# Designing a minibinder for archaeal transcription factor E

The target is transcription factor E from Candidatus Woesearchaeota, and the sequence used may be a single domain of the protein.

Target sequence: MRVTESVITEVVEEVGGPEAVALIGILRKNRKKVSEFKLAALSDMDIKTVRNILYKLFHVNLVTYTRRKDRQKGWYIYSWIFNKKRVPDLYISLKHQKIEKLRGRLEKERTGQFYICPDLTLRMDFEHAMNFDFRCPECGKLLMPVENDKTISNIEAQVAELEKILAKVDKKQD

Starting design, a helical minibinder of 76 residues: GRLFETKEELARYFEFLGSRVSSPEGREAARLVRELPDVLSLARELDRALSAESDEEFARESRRALERLRELARRQ

Predicted structure:
Amino acid sequence: MRVTESVITEVVEEVGGPEAVALIGILRKNRKKVSEFKLAALSDMDIKTVRNILYKLFHVNLVTYTRRKDRQKGWYIYSWIFNKKRVPDLYISLKHQKIEKLRGRLEKERTGQFYICPDLTLRMDFEHAMNFDFRCPECGKLLMPVENDKTISNIEAQVAELEKILAKVDKKQD
Amino acid sequence: GRLFETKEELARYFEFLGSRVSSPEGREAARLVRELPDVLSLARELDRALSAESDEEFARESRRALERLRELARRQ
């Protein structure tokens, strides 16, 4: 697949949030050795925040590092590198994970019965509603059954769109 | 968050710390965290390492956190 700016941003934001997008931007603009301290300075984030984001990105191999021993001090110095080659596989994997999650939700919606408070503040399944004797725990009014056809249709549409995206990616693989 | 979510997150952090030594050490650290029944005491050691202001401090605090993890594993 073609690795566009949009694809990179989407993958990075999904893994580490908008702050991760900022850090990856810095790594991509600074093609030389970039330490976590330089990342913190350039992004105006504290070092703990930078490290938290780096561990999330490292866990999925979106970043790697190199290390060298400081000849004067004897400890290691680490430099971080964005792993662009990982992006296509991770993009596909994240889409599959979302489909799996949505299909699980879809099964629950297709087989379950749902109830709402008349004031439309709470939605719960049959088992949960039974635990409250079919009365809203906030206002005490009798819960009303709700048709979930719109919810099911919305989930089905989301799954169909993701499958369409994946089908396009599969056509472009070599 | 939930204990399982907290334990798994701690395992990933310790993997990160150990991997800066070697990949096998990172994997072993994560394994130990996941096997331990009580990992709350490790949060403070982890926080000190992640808050380090220099490479020297990070190396020192990471080593301390990993050794504490190994000590807890021997006692459990």
């Amino acid at each position: 697949m073609r690795v566009t700016e949009s694809v990179i941003t989407e993958v990075v934001e999904e893994v580490g949030g908008p702050e991760a997008v900022a850090l990856i931007g810095i790594l991509r603009k600074n093609r030389k050795k970039v330490s976590e301290f330089k990342l913190a300075a350039l992004s105006d984030m504290d070092i703990k925040t930078v490290r938290n984001i780096l561990y999330k990105l490292f866990h999925v191999n979106l970043v790697t590092y190199t290390r060298r021993k400081d000849r004067q001090k004897g400890w290691y110095i680490y430099s971080w590198i964005f792993n662009k080659k990982r992006v296509p596989d991770l993009y596909i994997s994240l889409k599959h994970q979302k489909i799996e999650k949505l299909r699980g939700r879809l099964e629950k919606e297709r087989t379950g019965q749902f109830y709402i408070c008349p004031d439309l503040t709470l939605r719960m399944d049959f088992e949960h509603a039974m635990n409250f004797d079919f009365r809203c725990p906030e206002c005490g009014k009798l819960l009303m059954p709700v048709e979930n056809d719109k919810t099911i249709s919305n989930i089905e549409a989301q799954v169909a769109e993701l499958e369409k995206i994946l089908a396009k990616v599969d056509k472009k693989q070599d | 968050g939930r204990l399982f979510e907290t334990k798994e997150e701690l395992a990933r952090y310790f993997e990160f710390l150990g991997s800066r030594v070697s990949s096998p050490e990172g994997r072993e650290a994560a394994r130990l965290v996941r096997e331990l029944p009580d990992v709350l005491s490790l949060a403070r050691e982890l926080d000190r390492a992640l808050s380090a202001e220099s490479d020297e401090e990070f190396a020192r605090e990471s080593r301390r956190a990993l050794e504490r993890l190994r000590e807890l594993a021997r006692r459990q």

The site spans helices and strands of the target. The helices present Glu36, Phe37, Lys48, Arg51, Asn52, Tyr55, Phe58 and His59, and the strands add Tyr65, Arg67, Trp75, Ile77, Tyr78 and Trp80. The binder meets this aromatic, partly charged surface with helices 1, 3 and 4 and the loop between the last two.

Every structure here, and every gain, loss or tie, is a computational estimate, not a measurement. Each candidate is built from the best design so far, the incumbent, and compared with it. All changes are to the binder.

## 1. Candidate S19Y/S51G/D55Y

How does S19Y/S51G/D55Y affect the thermodynamic favourability of binding?

Prediction: It goes up.

The binder's Asp55, in helix 4, sits near the like charge of target Glu36. Tyrosine removes that pairing, packs against the target's Phe37, Trp75, Ile77 and Tyr78, and hydrogen-bonds to the Tyr78 backbone. In helix 1, binder Tyr19 keeps the serine's backbone hydrogen bond with target Tyr65 but not its packing on target Phe58. Binder position 51 only grazes the target, before and after. The new aromatic contacts are a plausible source of the gain, though no change is tested alone. All three carry forward.

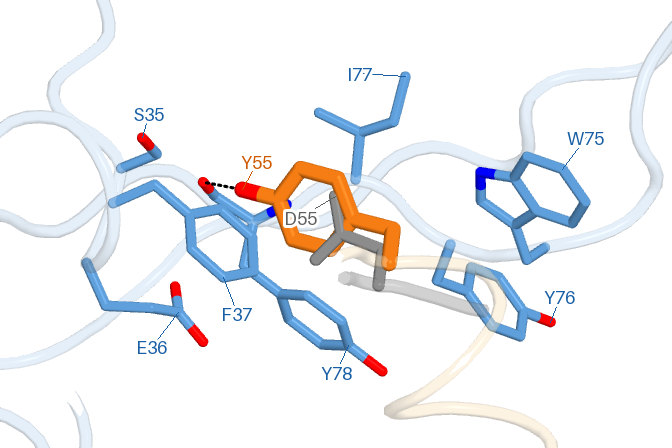
D55Y near target Glu36, Phe37, Trp75, Ile77 and Tyr78, with the old side chain gray, the new one orange and target residues blue. Throughout, dashed lines are the polar contacts of just the one model drawn; a bond that most other predictions lack is treated as absent in the text.

## 2. Candidate F58K

Is the F58K variant likely to gain or lose affinity for the target?

Prediction: It is likely to lose a great deal.

The binder's Phe58, in helix 4, rests against target Arg51. With lysine there, no reliable bound structure emerges. An aromatic ring is a good partner for arginine, whereas lysine probably gives up that packing and brings two positive charges together.

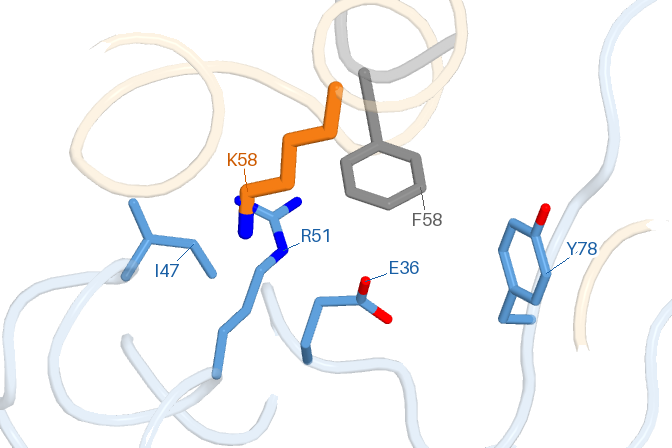
F58K overlaid on the incumbent's pose, near target Glu36, Ile47, Arg51 and Tyr78.

## 3. Candidate D47E

Weaker or stronger: the binder with D47E?

Prediction: Much weaker.

The binder's Asp47, in helix 3, forms a salt bridge with target Lys48. Glutamate has the same charge and just one more methylene, yet the complex can no longer be modelled with confidence. The shorter reach may matter, although the contacts do not explain so large a loss.

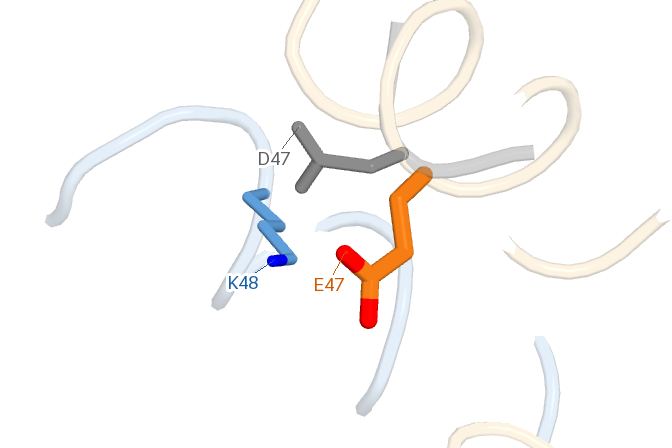
D47E beside target Lys48.

## 4. Candidate Y19F/L50F/Y55L

What happens to the favourability of binding with Y19F/L50F/Y55L?

Prediction: It falls sharply.

In the incumbent, binder Tyr19 makes a backbone hydrogen bond with target Tyr65, binder Leu50 lies against target Arg51, and binder Tyr55 covers the patch around target Trp75. The candidate has no convincing placement. Leucine at 55 lacks tyrosine's ring and hydroxyl, which makes it a suspect, but the other changes could contribute.

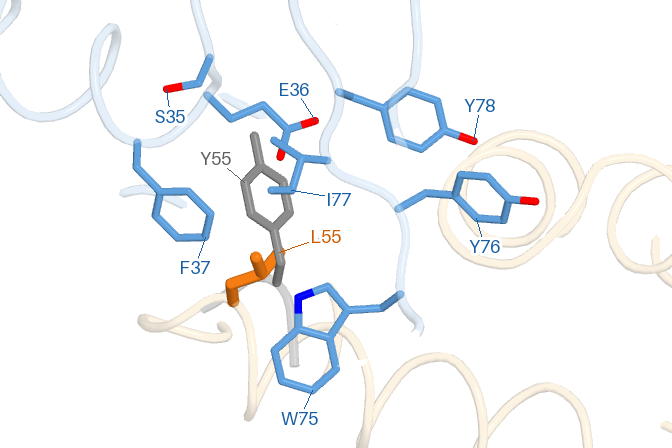
Y55L near target Glu36, Phe37, Trp75, Ile77 and Tyr78.

## 5. Candidate A52N

Should we expect A52N to gain or lose affinity?

Prediction: Expect a large loss.

The binder's Ala52 lies in the loop between helices 3 and 4 and makes a backbone hydrogen bond with target Arg51. Asparagine leaves the binding geometry uncertain. It might favor a different loop shape, but the contacts offer no clear cause.

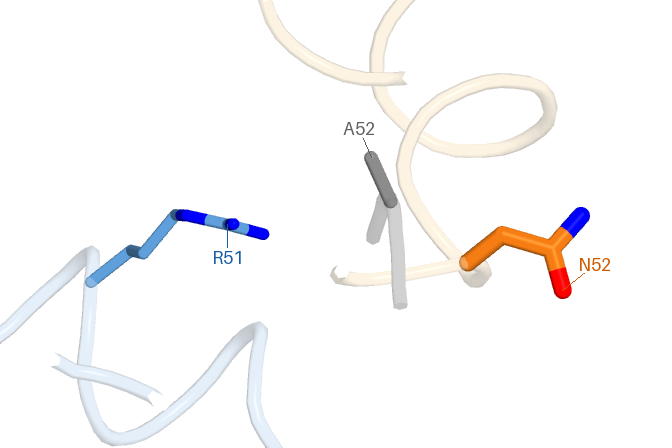
A52N overlaid on the incumbent's pose, beside target Arg51.

## 6. Candidate R12E

Is the binder weaker or stronger with R12E?

Prediction: Weaker.

The binder's Arg12, in helix 1, packs on target Tyr55 and His59 and hydrogen-bonds to the histidine. Glutamate still touches both and adds a backbone hydrogen bond with that tyrosine, but the bond to His59 disappears. Arginine's long reach and hydrogen-bond donors seem to suit these rings better.

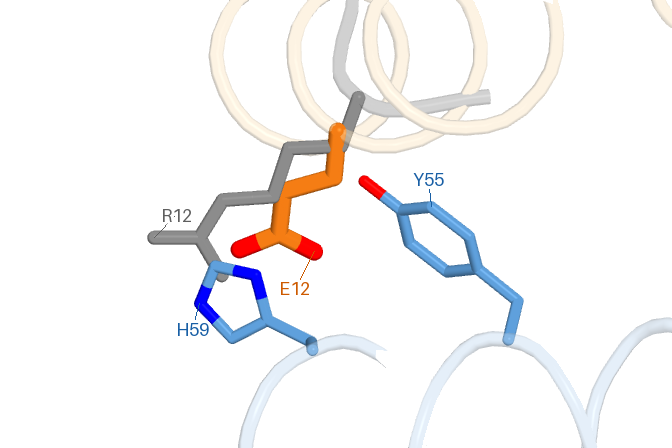
R12E beside target Tyr55 and His59.

## 7. Candidate L50F/Y55W/E56M

How is the favourability of binding affected by L50F/Y55W/E56M?

Prediction: It drops steeply.

These changes replace the binder's Leu50, against target Arg51, and its Tyr55 and Glu56, which both touch target Trp75. No dependable complex results. Larger rings at 50 and 55 could crowd the interface, but their effects cannot be separated from each other or from the loss of the glutamate.

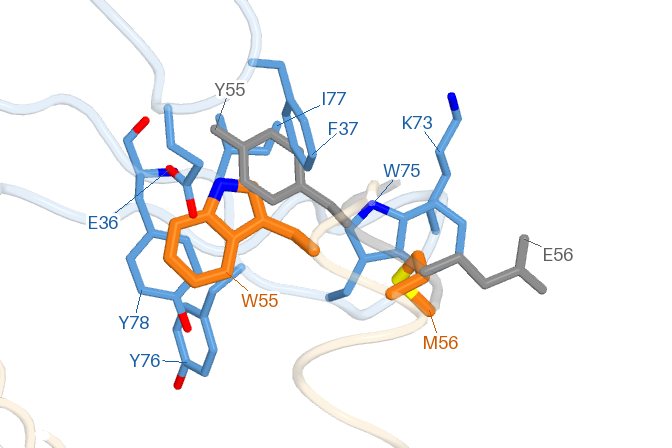
Y55W/E56M overlaid on the incumbent's pose, near target Glu36, Phe37, Trp75 and Tyr78.

## 8. Candidate D47E/S54A/E56Y

Is D47E/S54A/E56Y likely to gain or lose affinity?

Prediction: It is likely to lose heavily.

In the incumbent, binder Asp47 pairs with target Lys48, loop residue Ser54 only brushes target Phe37, and binder Glu56 leans on target Trp75. The model cannot settle on a bound arrangement for the candidate. D47E does comparable damage alone, so we learn little about the other two changes.

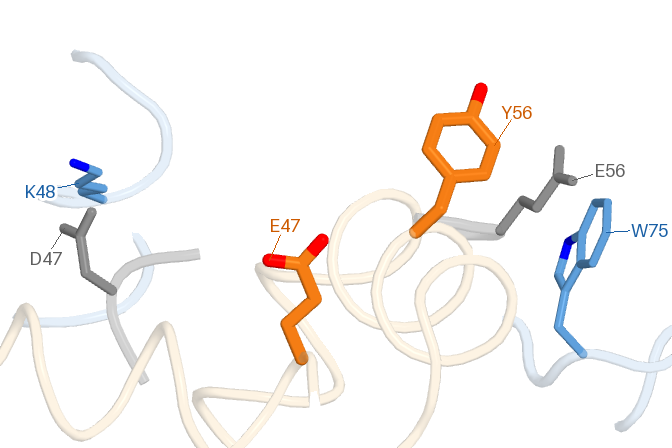
D47E/E56Y overlaid on the incumbent's pose, with target Lys48 and Trp75.

## 9. Candidate F16A

Weaker or stronger: the binder carrying F16A?

Prediction: Far weaker.

The binder's Phe16 projects from helix 1 into a cluster formed by the target's Tyr55, Phe58 and Trp80. With alanine, the binder has no trustworthy position on the target. A methyl group cannot fill the space of a ring, so the change probably removes a hydrophobic anchor.

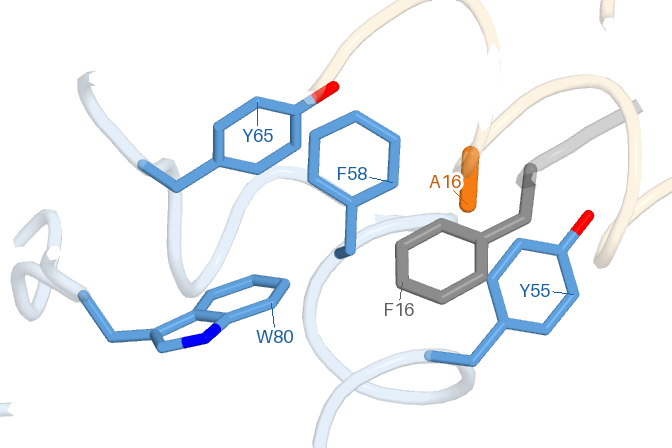
F16A overlaid on the incumbent's pose, among target Tyr55, Phe58, Tyr65 and Trp80.

## 10. Candidate F58M

What does F58M do to the favourability of binding?

Prediction: It goes down.

Methionine at binder position 58 still packs on target Arg51, but contacts shift elsewhere. Binder Tyr19 moves its backbone hydrogen bond from target Tyr65 to Tyr78, and binder Ser23 gains a hydrogen bond to target Arg67. The binder's Tyr13 and Arg20 lose packing on target Asn52 and Tyr65, respectively. Both lysine and methionine fall short here, suggesting that the flat ring itself is useful.

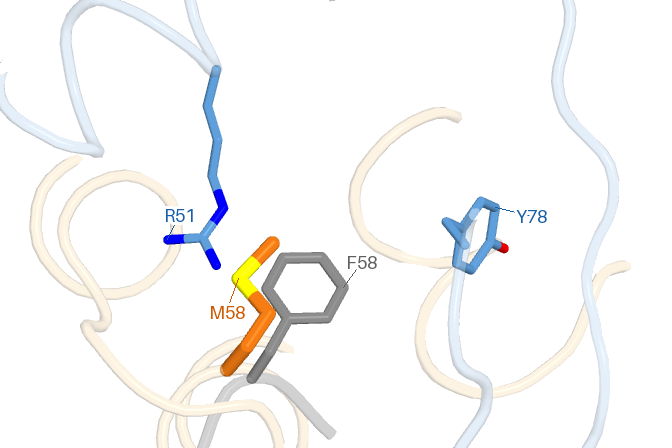
F58M near target Arg51 and Tyr78.

## 11. Candidate R20Y/L50Y/E53F

Would R20Y/L50Y/E53F be expected to gain or lose affinity?

Prediction: It should lose a great deal.

The binder's Arg20, in helix 1, lies near the like charge of target Arg51, but it forms a salt bridge with target Glu36, packs on target Tyr65 and Tyr78, and makes backbone hydrogen bonds with target Arg67 and Tyr78. Binder Leu50 contacts target Arg51, while loop residue Glu53 hardly reaches target Phe37. With aromatics at all three positions, no credible complex is found. Losing the salt bridge is one possible cause, untested on its own.

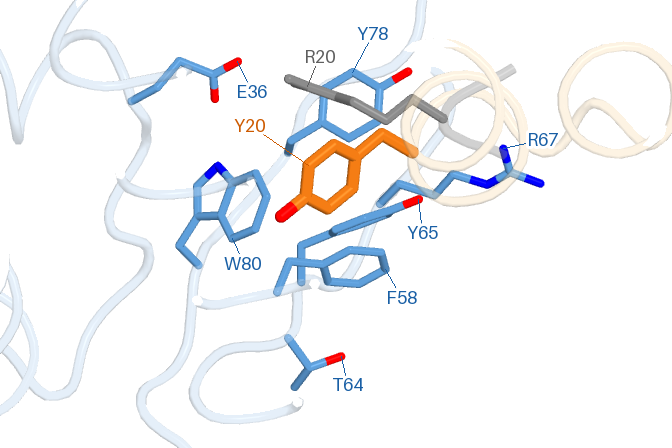
R20Y overlaid on the incumbent's pose, near target Glu36, Tyr65, Arg67 and Tyr78.

## 12. Candidate Y13K

Does Y13K make the binder weaker or stronger?

Prediction: Stronger.

The binder's Tyr13, in helix 1, hydrogen-bonds to target Asn52 and packs on both it and target Tyr55. Lysine gives up the packing on Asn52 but keeps the other contacts, and binder Phe16 now also reaches target Leu54. The slimmer side chain may let that anchor settle more snugly. This candidate becomes the incumbent.

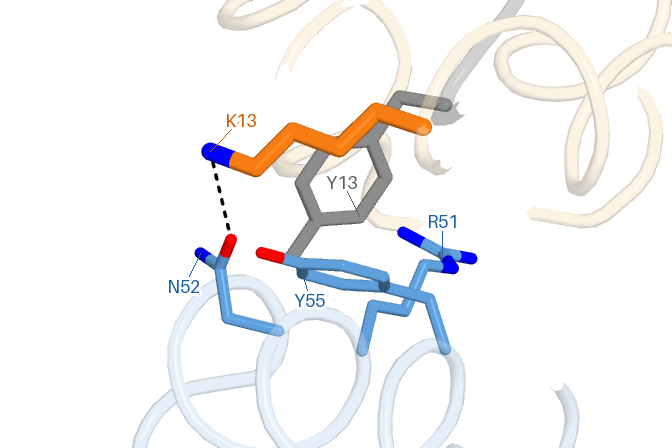
Y13K near target Arg51, Asn52 and Tyr55.

## 13. Candidate A49K

How does the favourability of binding respond to A49K?

Prediction: It goes down a long way.

The binder's Ala49, in helix 3, has only a glancing contact with target Arg51, yet lysine leaves the docking unresolved. The contacts do not account for this. A long, charged side chain may disturb the binder's own packing.

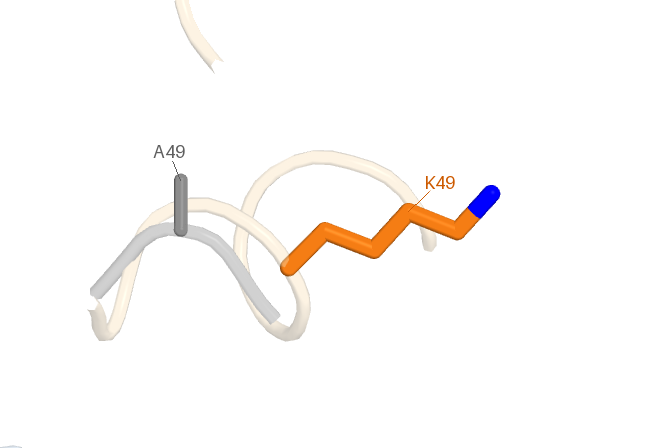
A49K overlaid on the incumbent's pose, with no target residue close enough to draw.

## 14. Candidate G51E

Is the G51E variant likely to gain or lose affinity?

Prediction: It is likely to lose substantially.

The binder's Gly51, in helix 3, skims target Ile47, Lys48 and Arg51. Glutamate packs on that lysine and forms a salt bridge with it, while binder Asp47 loses its own packing there. The new side chain may intrude on an existing pairing. An added salt bridge does not guarantee a better design.

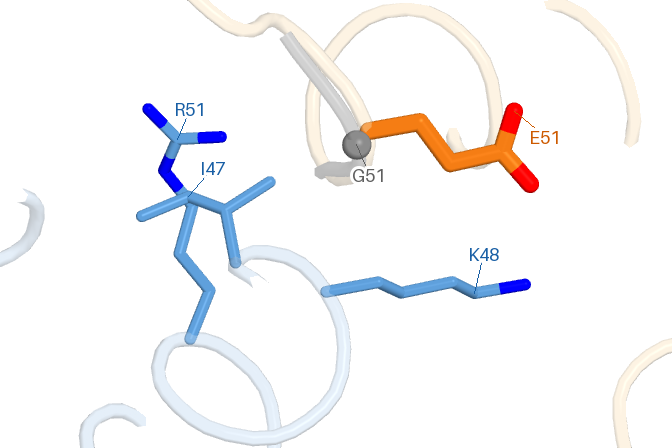
G51E near target Ile47, Lys48 and Arg51.

## 15. Candidate A52T

Weaker or stronger: the binder with A52T?

Prediction: Neither; affinity stays about the same.

Threonine in the binder's loop preserves alanine's backbone hydrogen bond with target Arg51 and adds a side-chain bond to it. That bond may merely replace one with water. Since threonine is tolerated, polarity alone cannot explain the asparagine result. The incumbent keeps Ala52.

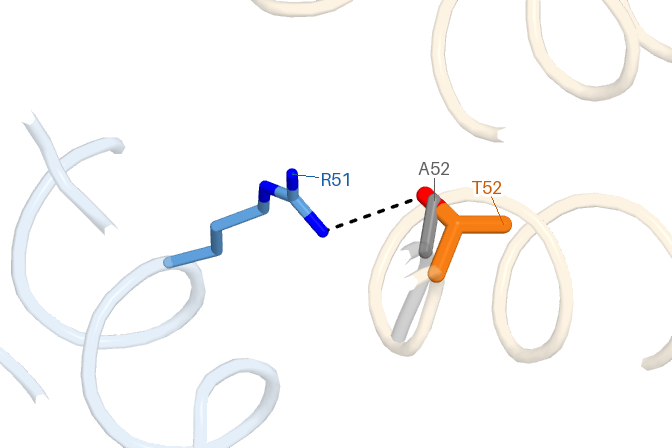
A52T beside target Arg51.

## 16. Candidate L50M

How is the thermodynamic favourability of binding affected by L50M?

Prediction: It rises.

Methionine at binder position 50, in helix 3, retains leucine's packing and backbone hydrogen bond with target Arg51 and extends to target Asn52 and Tyr55. The binder's own Tyr55 also gains packing on target Glu36. A longer, unbranched chain probably follows this surface more closely. The change carries forward.

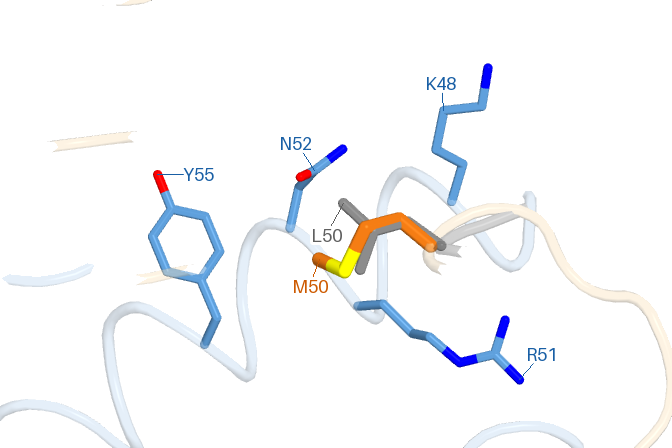
L50M near target Lys48, Arg51, Asn52 and Tyr55.

## 17. Candidate D47N/S54G/Y55N

Is affinity likely to be gained or lost with D47N/S54G/Y55N?

Prediction: Lost, and by a wide margin.

D47N removes the charge that pairs with target Lys48, and S54G may loosen the loop near target Phe37. Y55N takes away the tyrosine that covers the patch around target Trp75 and now hydrogen-bonds to target Glu36. The modelled complex is unreliable, and any of the three could be responsible.

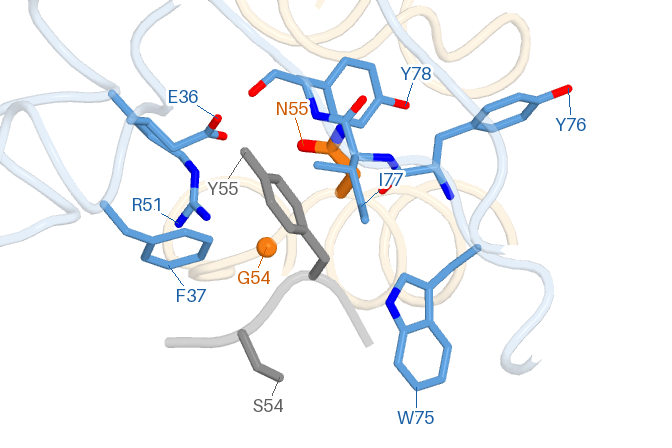
Y55N/S54G overlaid on the incumbent's pose, near target Glu36, Phe37, Trp75 and Tyr78.

## The resulting design

The best design is candidate 16, which carries Y13K/S19Y/L50M/S51G/D55Y. It is predicted to bind far better than the starting design, and its interface is modelled with confidence.

Final sequence: GRLFETKEELARKFEFLGYRVSSPEGREAARLVRELPDVLSLARELDRAMGAESYEEFARESRRALERLRELARRQ

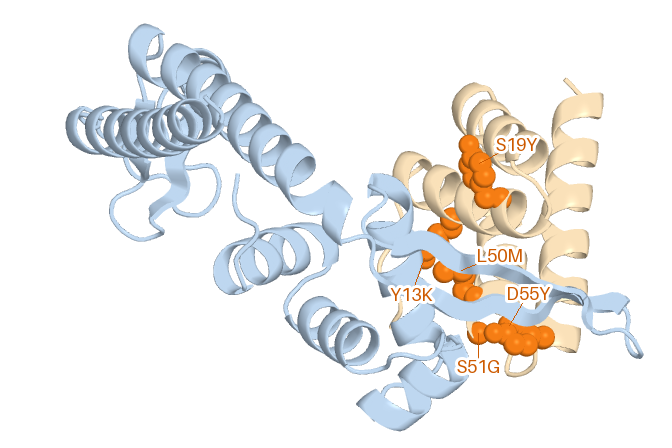
The final complex, with the target pale blue, the binder pale orange and side chains that differ from the start as orange spheres.

## What this target wants from a binder

On binder helix 1, the predictions favor an aromatic anchor, Phe16, against target Leu54, Tyr55, Phe58 and Trp80. Beside it they prefer long, basic side chains: Arg12 toward target His59 and Lys13 toward target Asn52. Binder Arg20 supplies a salt bridge to target Glu36, though it is never changed alone.

On helices 3 and 4, they favor a short acid, Asp47, for target Lys48, with flexible Met50 and aromatic Phe58 against target Arg51. Binder Tyr55 brings a ring and a hydroxyl to the patch formed by target Glu36, Phe37, Trp75, Ile77 and Tyr78, although its evidence comes only from combined changes. Binder positions 49, 51 and 52 do well with small residues, and 52 also accepts threonine.

The predictions argue against glutamate at binder positions 12, 47 or 51, alanine at 16, lysine at 49, asparagine at 52, and lysine or methionine at 58. Overall, they favor closely fitted packing, while extra polar contacts alone bring no assured gain.